Scientist: The starting design is a nanobody against antibiotic biosynthesis monooxygenase from Chloroflexota.

Target: MYIVVVHSHIQPEHVERFREVTVENAEASRREAGCVRFDVIQQADDPTRFTFIEMFKSKEDGARHLETSHFTKWLEEAVPLMTEPRTRVIYQDVSLT

Starting design: QVQLVETGGGLVQPGGSLRLSCTASGFTFGKDYMRWVRQAPGKGLEWLSGIWWEDPSGTYADSVKGRFTISRDNAKNTLYLQMNSLQPDDTAVYFCAADADVRDPSSGRLVAMDYWGQGTQVTVSS

Co-folded model of the target and the binder:
């Protein structure tokens, strides 16, 4: 299992647009054969902060995700809305449902 | 301007090894995704291996797994591909590429950039 946690900080005036483009990418990503989970959550007390919980069957499936048209579109539309480059951290499972 | 330059290609016999290098100028390695892609004569692009700035272990296509090793040296601004057990069907032009979020100095906004090198020829033939 390949688990990636992504954190993004969004310009306040672009939060709604970011939600829209990110939901589109998340929905398409869940249709990828190698995608097990693709959750998008927003910090409850700071709406400018988002976390993605991405889970793929393998690292190679995670790399294939980067080649998809929906991910490329998300980069083009979402990166300009960020205040800083997003962070990406790899996790190991300890207990998953 | 940003430039990626591949070196280390050449002619090698089957079973041989080569180490490719990709050096950046105008772009300092940091929070980016770098990868190696090849194009055999008359064929499309084939992704081989990728490496994230936060994960040095890399990822590999099944066709090269166990034979090729990707690595990066951020201090030297260089990406590497160690290629072992080369076979004739590994003959191709090898490209390095980088995805990076870059701040546009005129607007102050981030832009997702995809940079490519010019390629280096690898020929595996007896």
């Amino acid at each position: 299992m390949y688990i990636v946690v992504v954190h993004s900080h969004i310009q306040p005036e672009h939060v709604e647009r970011f939600r829209e483009v990110t939901v589109e990418n998340a929905e398409a990503s869940r249709r990828e054969a190698g995608c097990v989970r693709f959750d998008v959550i927003q910090q409850a007390d700071d709406p400018t902060r988002f976390t993605f919980i991405e889970m793929f069957k393998s690292k190679e499936d995670g790399a294939r995700h980067l080649e998809t048209s929906h991910f490329t579109k998300w980069l083009e539309e979402a990166v300009p809305l960020m205040t800083e480059p997003r962070t990406r951290v790899i996790y190991q499972d300890v207990s998953l449902t | 301007q940003v430039q990626l330059v591949e070196t280390g290609g050449g002619l090698v016999q089957p079973g041989g090894s080569l180490r490719l290098s990709c050096t950046a100028s105008g772009f300092t390695f940091g929070k980016d995704y770098m990868r190696w892609v090849r194009q055999a004569p008359g064929k499309g692009l084939e992704w081989l291996s990728g490496i994230w700035w936060e994960d040095p272990s890399g990822t590999y296509a099944d066709s090269v797994k166990g034979r090729f090793t990707i690595s990066r040296d951020n201090a030297k601004n260089t990406l590497y591909l160690q290629m072992n057990s080369l076979q004739p069907d590994d003959t191709a032009v090898y490209f390095c590429a980088a995805d990076a979020d870059v701040r546009d100095p005129s607007s102050g906004r981030l832009v997702a950039m995809d940079y490519w090198g010019q390629g280096t020829q690898v020929t595996v033939s007896s």

How does it sit?

Colleague: All structures and binding outcomes here are computed, not measured. Numbering is sequential, with no antibody scheme, and residues are the binder's unless assigned to the target.

In CDR2, W52 lies against target L66 and R88, and E54 forms a salt bridge with that arginine. In CDR3, D101 pairs with target R86, while L110 and A112 cover a patch around target V79. Y33 and framework residues W47 and K65 meet target L66, A63 and E60, respectively.

Scientist: The first trial makes W52L and E54D, changing both of those partners of target R88. What happens?

Colleague: Predicted binding is about the same, so the start remains the incumbent, the best design so far. L52 now meets target Y2 and D54 target I90. K31 and W53 take up target R88, which may compensate.

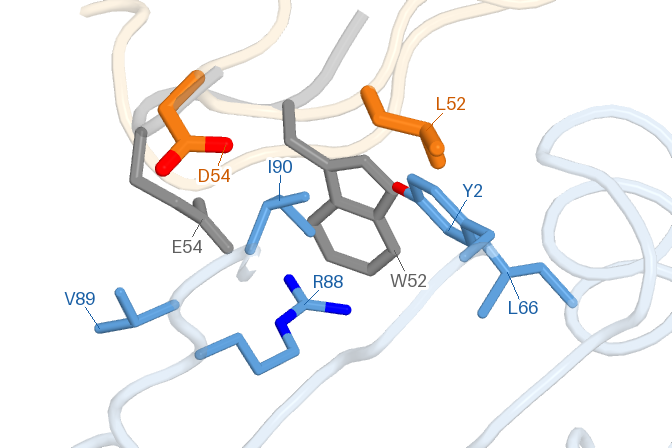
W52L and E54D near target Y2, L66, R88 and I90, with old side chains gray, new ones orange and target residues blue. The close-ups each come from a single predicted structure, whose polar contacts are dashed; the text goes by what most predictions agree on, which may be fewer bonds.

Scientist: What about E54D with A100V, whose alanine has no lasting target contact?

Colleague: The pair is expected to help and is carried forward. D54 keeps the salt bridge to target R88, and V100 makes no steady contact. W47 gains packing on target E67, and T59 on target A63, so the binder may seat more snugly.

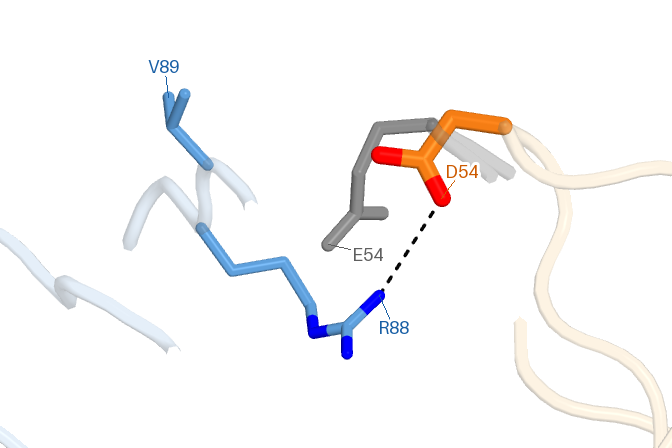
E54D beside target R88 and V89.

Scientist: Next are D55E and S57D. D55 pairs with target K59, and S57 hydrogen-bonds to it.

Colleague: This variant is predicted to bind better and becomes the incumbent. E55 bridges target K59 and R88, and both packs against and hydrogen-bonds to target Y2. D57 keeps a backbone hydrogen bond to target K59. Longer reach and extra negative charge plausibly suit this basic patch, though neither substitution is tested alone.

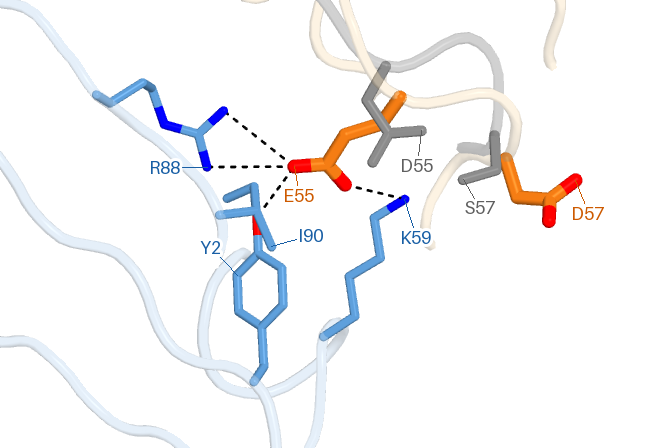
D55E and S57D with target Y2, K59, R88 and I90.

Scientist: And D101N with L110T? D101 pairs with target R86, and L110 rests on target V79, E84 and P85.

Colleague: Together they are expected to hurt. The binder takes another pose, with both new residues against target I90 and N101 hydrogen-bonded to target Y2. Losing a charge and a hydrophobic side chain may loosen CDR3 from its site.

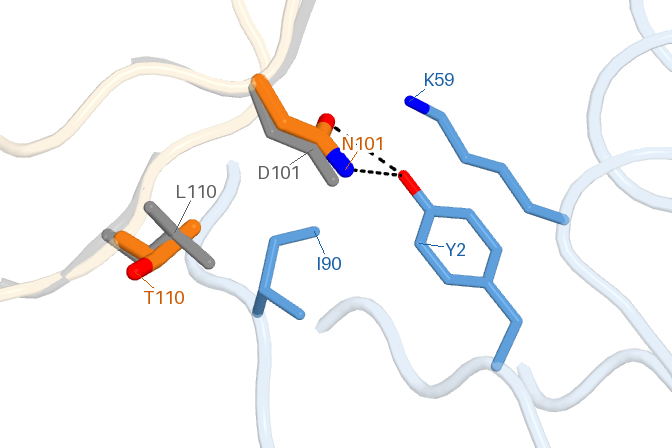
D101N and L110T near target Y2, K59 and I90, with the old binder laid onto the new pose.

Scientist: Suppose E55Y replaces the glutamate between target K59 and R88, while L110V shortens the leucine on target V79.

Colleague: That is predicted to diminish binding. In a changed pose, Y55 has no steady partner and V110 bonds backbone to backbone with target I90. The lost salt bridges and leucine packing probably help hold the incumbent in place.

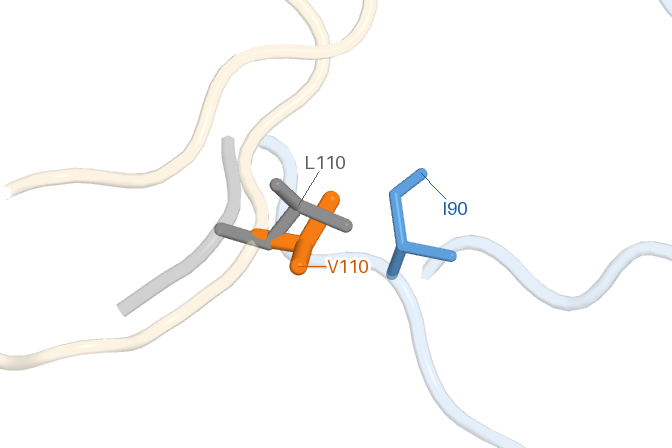
L110V beside target I90, with the old binder overlaid on the new pose.

Scientist: How about W52V and R109I? W52 lies on target L66 and R88, while R109 only grazes target P80.

Colleague: Little change in binding is expected, so the incumbent stays. V52 keeps target R88 but loses L66. I109 packs against target P80, and Y33 and W47 hydrogen-bond to target E67, perhaps offsetting the missing ring.

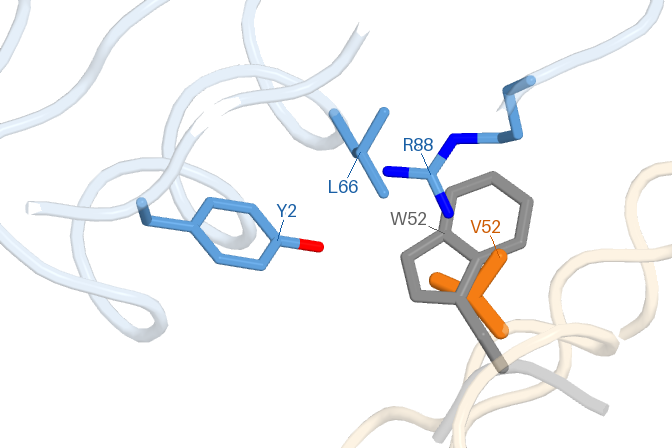
W52V with target Y2, L66 and R88.

Scientist: E55D and D57Y change two residues that hold target K59. What follows?

Colleague: The variant is predicted to bind about as well, and is not kept. Yet its pose differs, and neither new residue has a stable target contact. The contacts do not explain the tie.

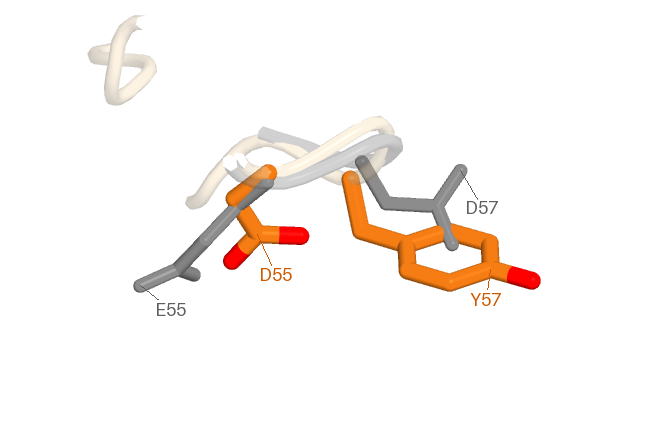
E55D and D57Y, with the old binder laid onto the new pose and no target residue close enough to draw.

Scientist: Then Y33F and L110I, where the tyrosine rests on target L66 and the leucine on the patch around target V79?

Colleague: This one is predicted to bind far worse. No reliable pose emerges, so there are no contacts to interpret. The tyrosine's hydroxyl, the leucine's shape or both may matter, however conservative the substitutions look.

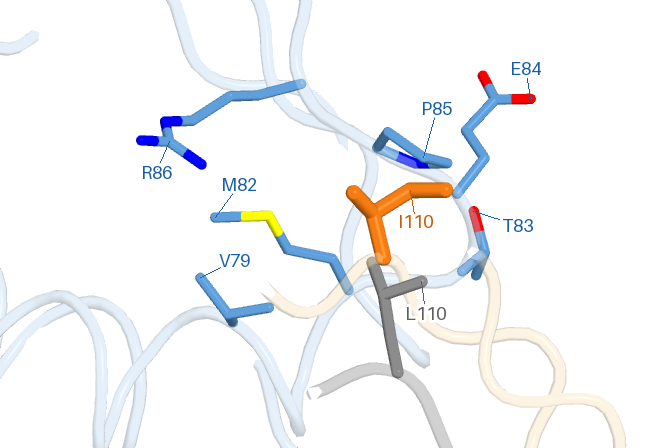
L110I near target V79, M82, E84 and P85, with the variant laid onto the earlier design's pose.

Scientist: What of W52Y with D101S? They alter the ring on target L66 and R88, and the acid paired with target R86.

Colleague: They are expected to hurt badly. Y52 retains both contacts, but S101 touches only target P85, losing the salt bridge and packing on target V79. That loss is a likely cause, despite a new hydrogen bond from R109 to target H14, though W52Y may contribute.

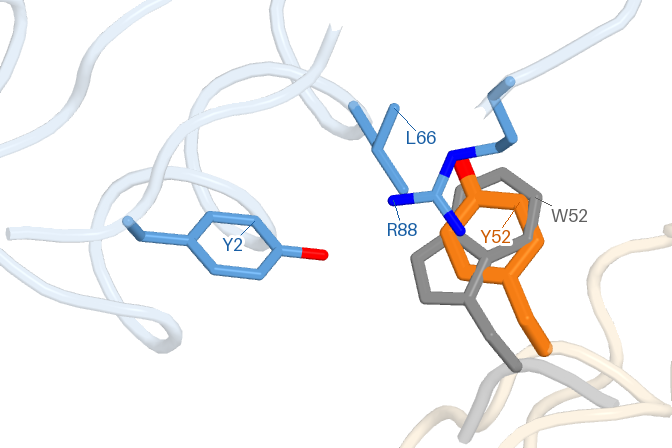
W52Y beside target Y2, L66 and R88.

Scientist: Now take W52E and E55D. Both existing residues contact target R88.

Colleague: These are predicted to diminish binding sharply. E52 pairs with target R88, but D54 loses its bridge there, and D55 reaches only target K59. Packing from position 52 on target L66 also goes. Another acid seems a poor replacement for a broad nonpolar face in this already acidic loop.

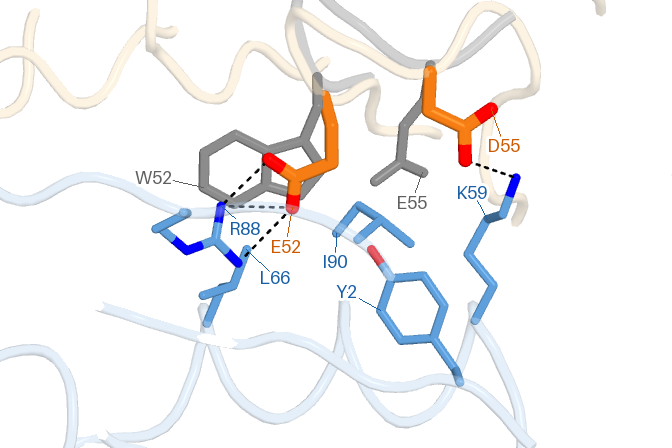
W52E and E55D among target Y2, K59, L66 and R88.

Scientist: And G58Y with L110I? G58 just brushes target K59, while L110 covers target V79, E84 and P85.

Colleague: The pair is expected neither to help nor to hurt, and the incumbent stands. The pose changes, leaving Y58 without a steady partner and I110 bonded through its backbone to target I90. Isoleucine thus seems tolerable here, though in a different arrangement.

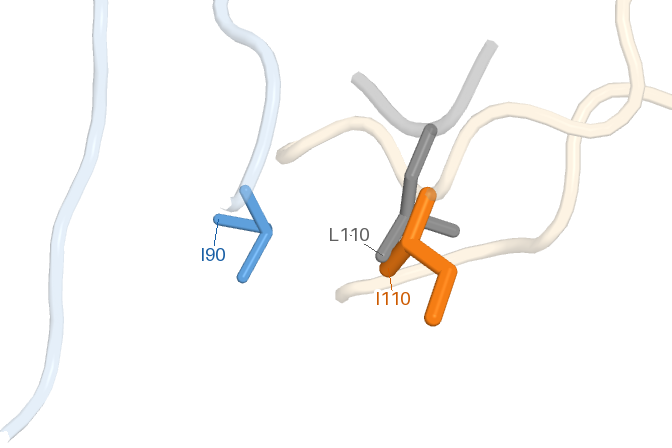
L110I at target I90, with the old binder overlaid on the new pose.

Scientist: What if W52F accompanies E55D, again changing two neighbors of target R88?

Colleague: Predicted binding holds level, and neither is kept. F52 packs against target L66 and R88, and D55 pairs with target K59. This differs from the W52E variant only at position 52, so alongside D55, phenylalanine is strongly favored over glutamate, probably for its nonpolar packing.

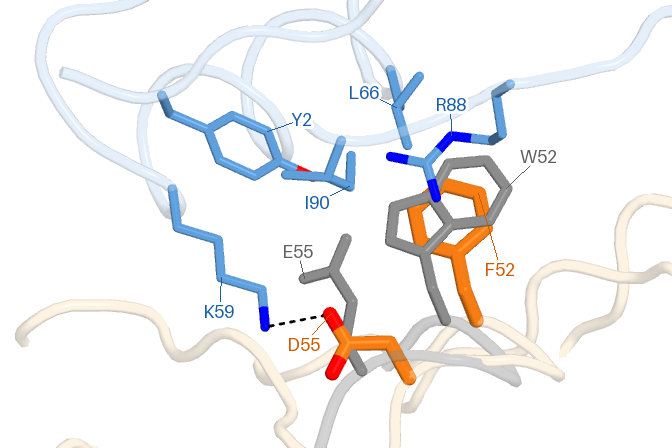
W52F and E55D among target Y2, K59, L66 and R88.

Scientist: Next come T59Q and D99L. T59 touches target K59, E60 and A63, and D99 scarcely reaches target L75.

Colleague: They are predicted to boost binding, and both enter the incumbent. L99 packs against target L75, Q59 keeps target K59 and A63, and Y60 gains a backbone hydrogen bond to target E60. Leucine plausibly suits a hydrophobic neighbor better than aspartate does, but either substitution could supply the gain.

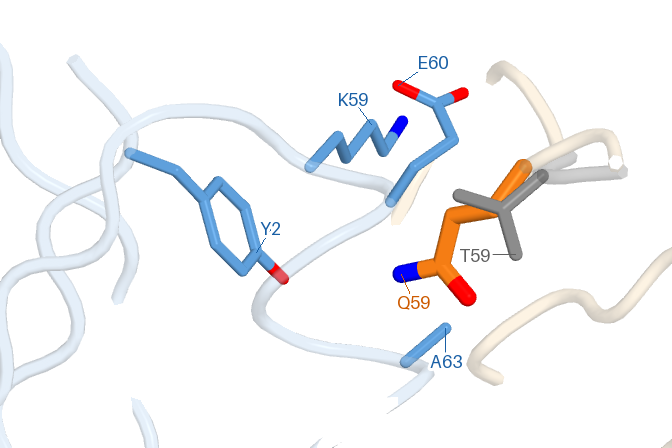
T59Q with target Y2, K59, E60 and A63.

Scientist: How do W53M and D57S fare? W53 leans on target R88, and D57 has its backbone hydrogen bond to target K59.

Colleague: Binding is expected to stay much the same, so the incumbent remains. S57 hydrogen-bonds to target K59, while M53 has no steady contact. Salt bridges from D54 to target R88 and E55 to target K59 disappear, suggesting some redundancy in this network.

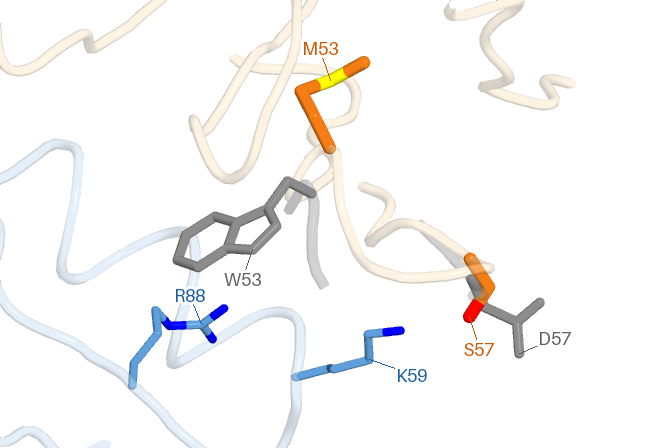
W53M and D57S near target K59 and R88.

Scientist: Consider E55M and D101M. E55 bridges target K59 and R88, and D101 pairs with target R86.

Colleague: That design is predicted to bind much worse, and no dependable pose is found. Methionine cannot form salt bridges, so the likely problem is losing charged anchors in both loops at once.

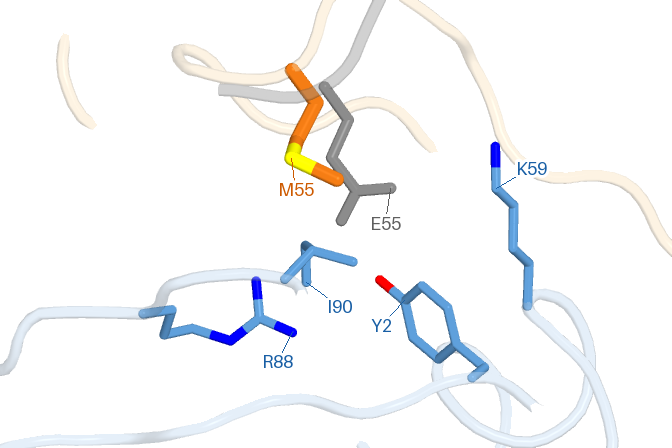
E55M with target Y2, K59, R88 and I90.

Scientist: What about W52F with G58L, changing the ring on target L66 and R88 and the glycine skimming target K59?

Colleague: The combination is expected to hurt. The pose shifts, F52 moves to target E60, L58 finds no steady partner, and D54 loses its bridge to target R88. Glycine may help preserve the loop's shape, since both variants replacing it move, although the G58Y variant has no predicted penalty.

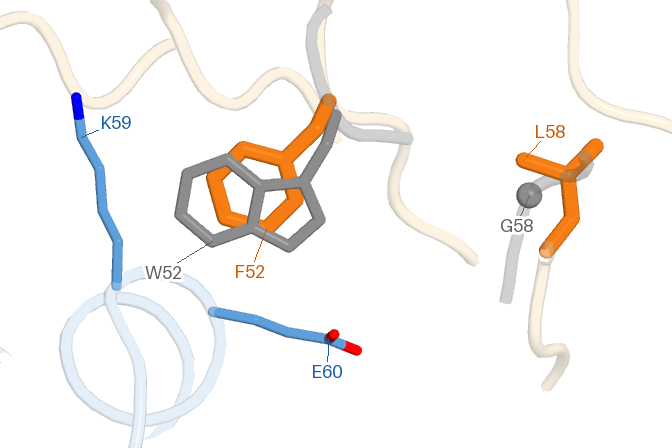
W52F and G58L near target K59 and E60, with the old binder laid onto the new pose.

Scientist: And E55N with L99S? E55 touches target Y2 and I90 besides making its salt bridges, and L99 rests on target L75.

Colleague: They are predicted to diminish binding greatly. In a different pose, N55 has no lasting contact and S99 only grazes target L66. Removing charge pairing and hydrophobic packing together probably undermines the incumbent's arrangement.

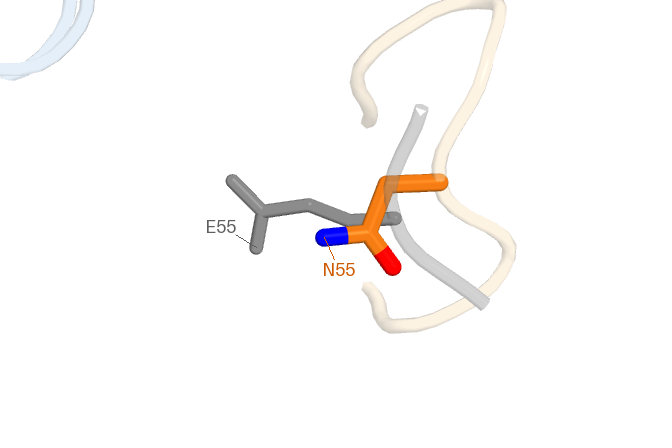
E55N, with the old binder overlaid on the new pose and no target residue near enough to draw.

Scientist: Which design comes out best overall?

Colleague: The incumbent carrying E54D, D55E, S57D, T59Q, D99L and A100V. It is predicted to bind far better than the start, with a confidently modelled interface.

Its sequence is: QVQLVETGGGLVQPGGSLRLSCTASGFTFGKDYMRWVRQAPGKGLEWLSGIWWDEPDGQYADSVKGRFTISRDNAKNTLYLQMNSLQPDDTAVYFCAALVDVRDPSSGRLVAMDYWGQGTQVTVSS

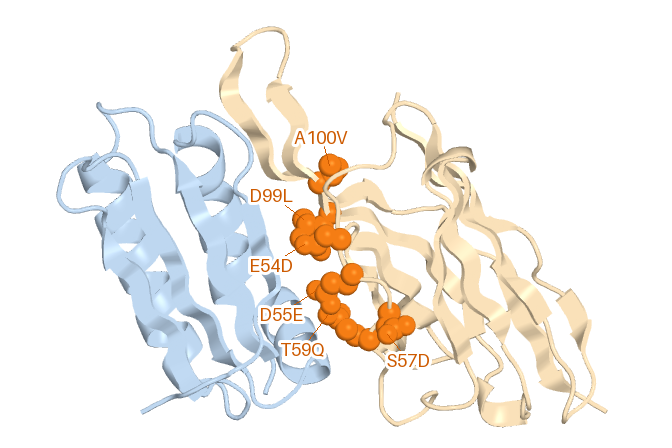
The whole final complex, with the target pale blue, the binder pale orange and side chains that differ from the start as orange spheres.

Scientist: So what does this target want from a binder?

Colleague: The predictions favor an acidic CDR2 facing target K59 and R88, with D54 on the arginine and E55 reaching both. Beside them, tryptophan at 52 covers target L66 and R88, though smaller nonpolar residues are tolerated in some combinations. Y33, W47 and Q59 pack along the target's helical surface, where R35 and K65 pair with target E67 and E60.

In CDR3, they favor aspartate at 101 for target R86, and hydrophobic L99, L110 and A112 over the patch formed by target L75, V79 and M82.

Because substitutions come in pairs, individual warnings are tentative. The predictions argue against glutamate at 52 and against neutralizing 55 or 101, and they suggest caution over removing the Y33 hydroxyl, making 99 polar, or replacing G58 or L110.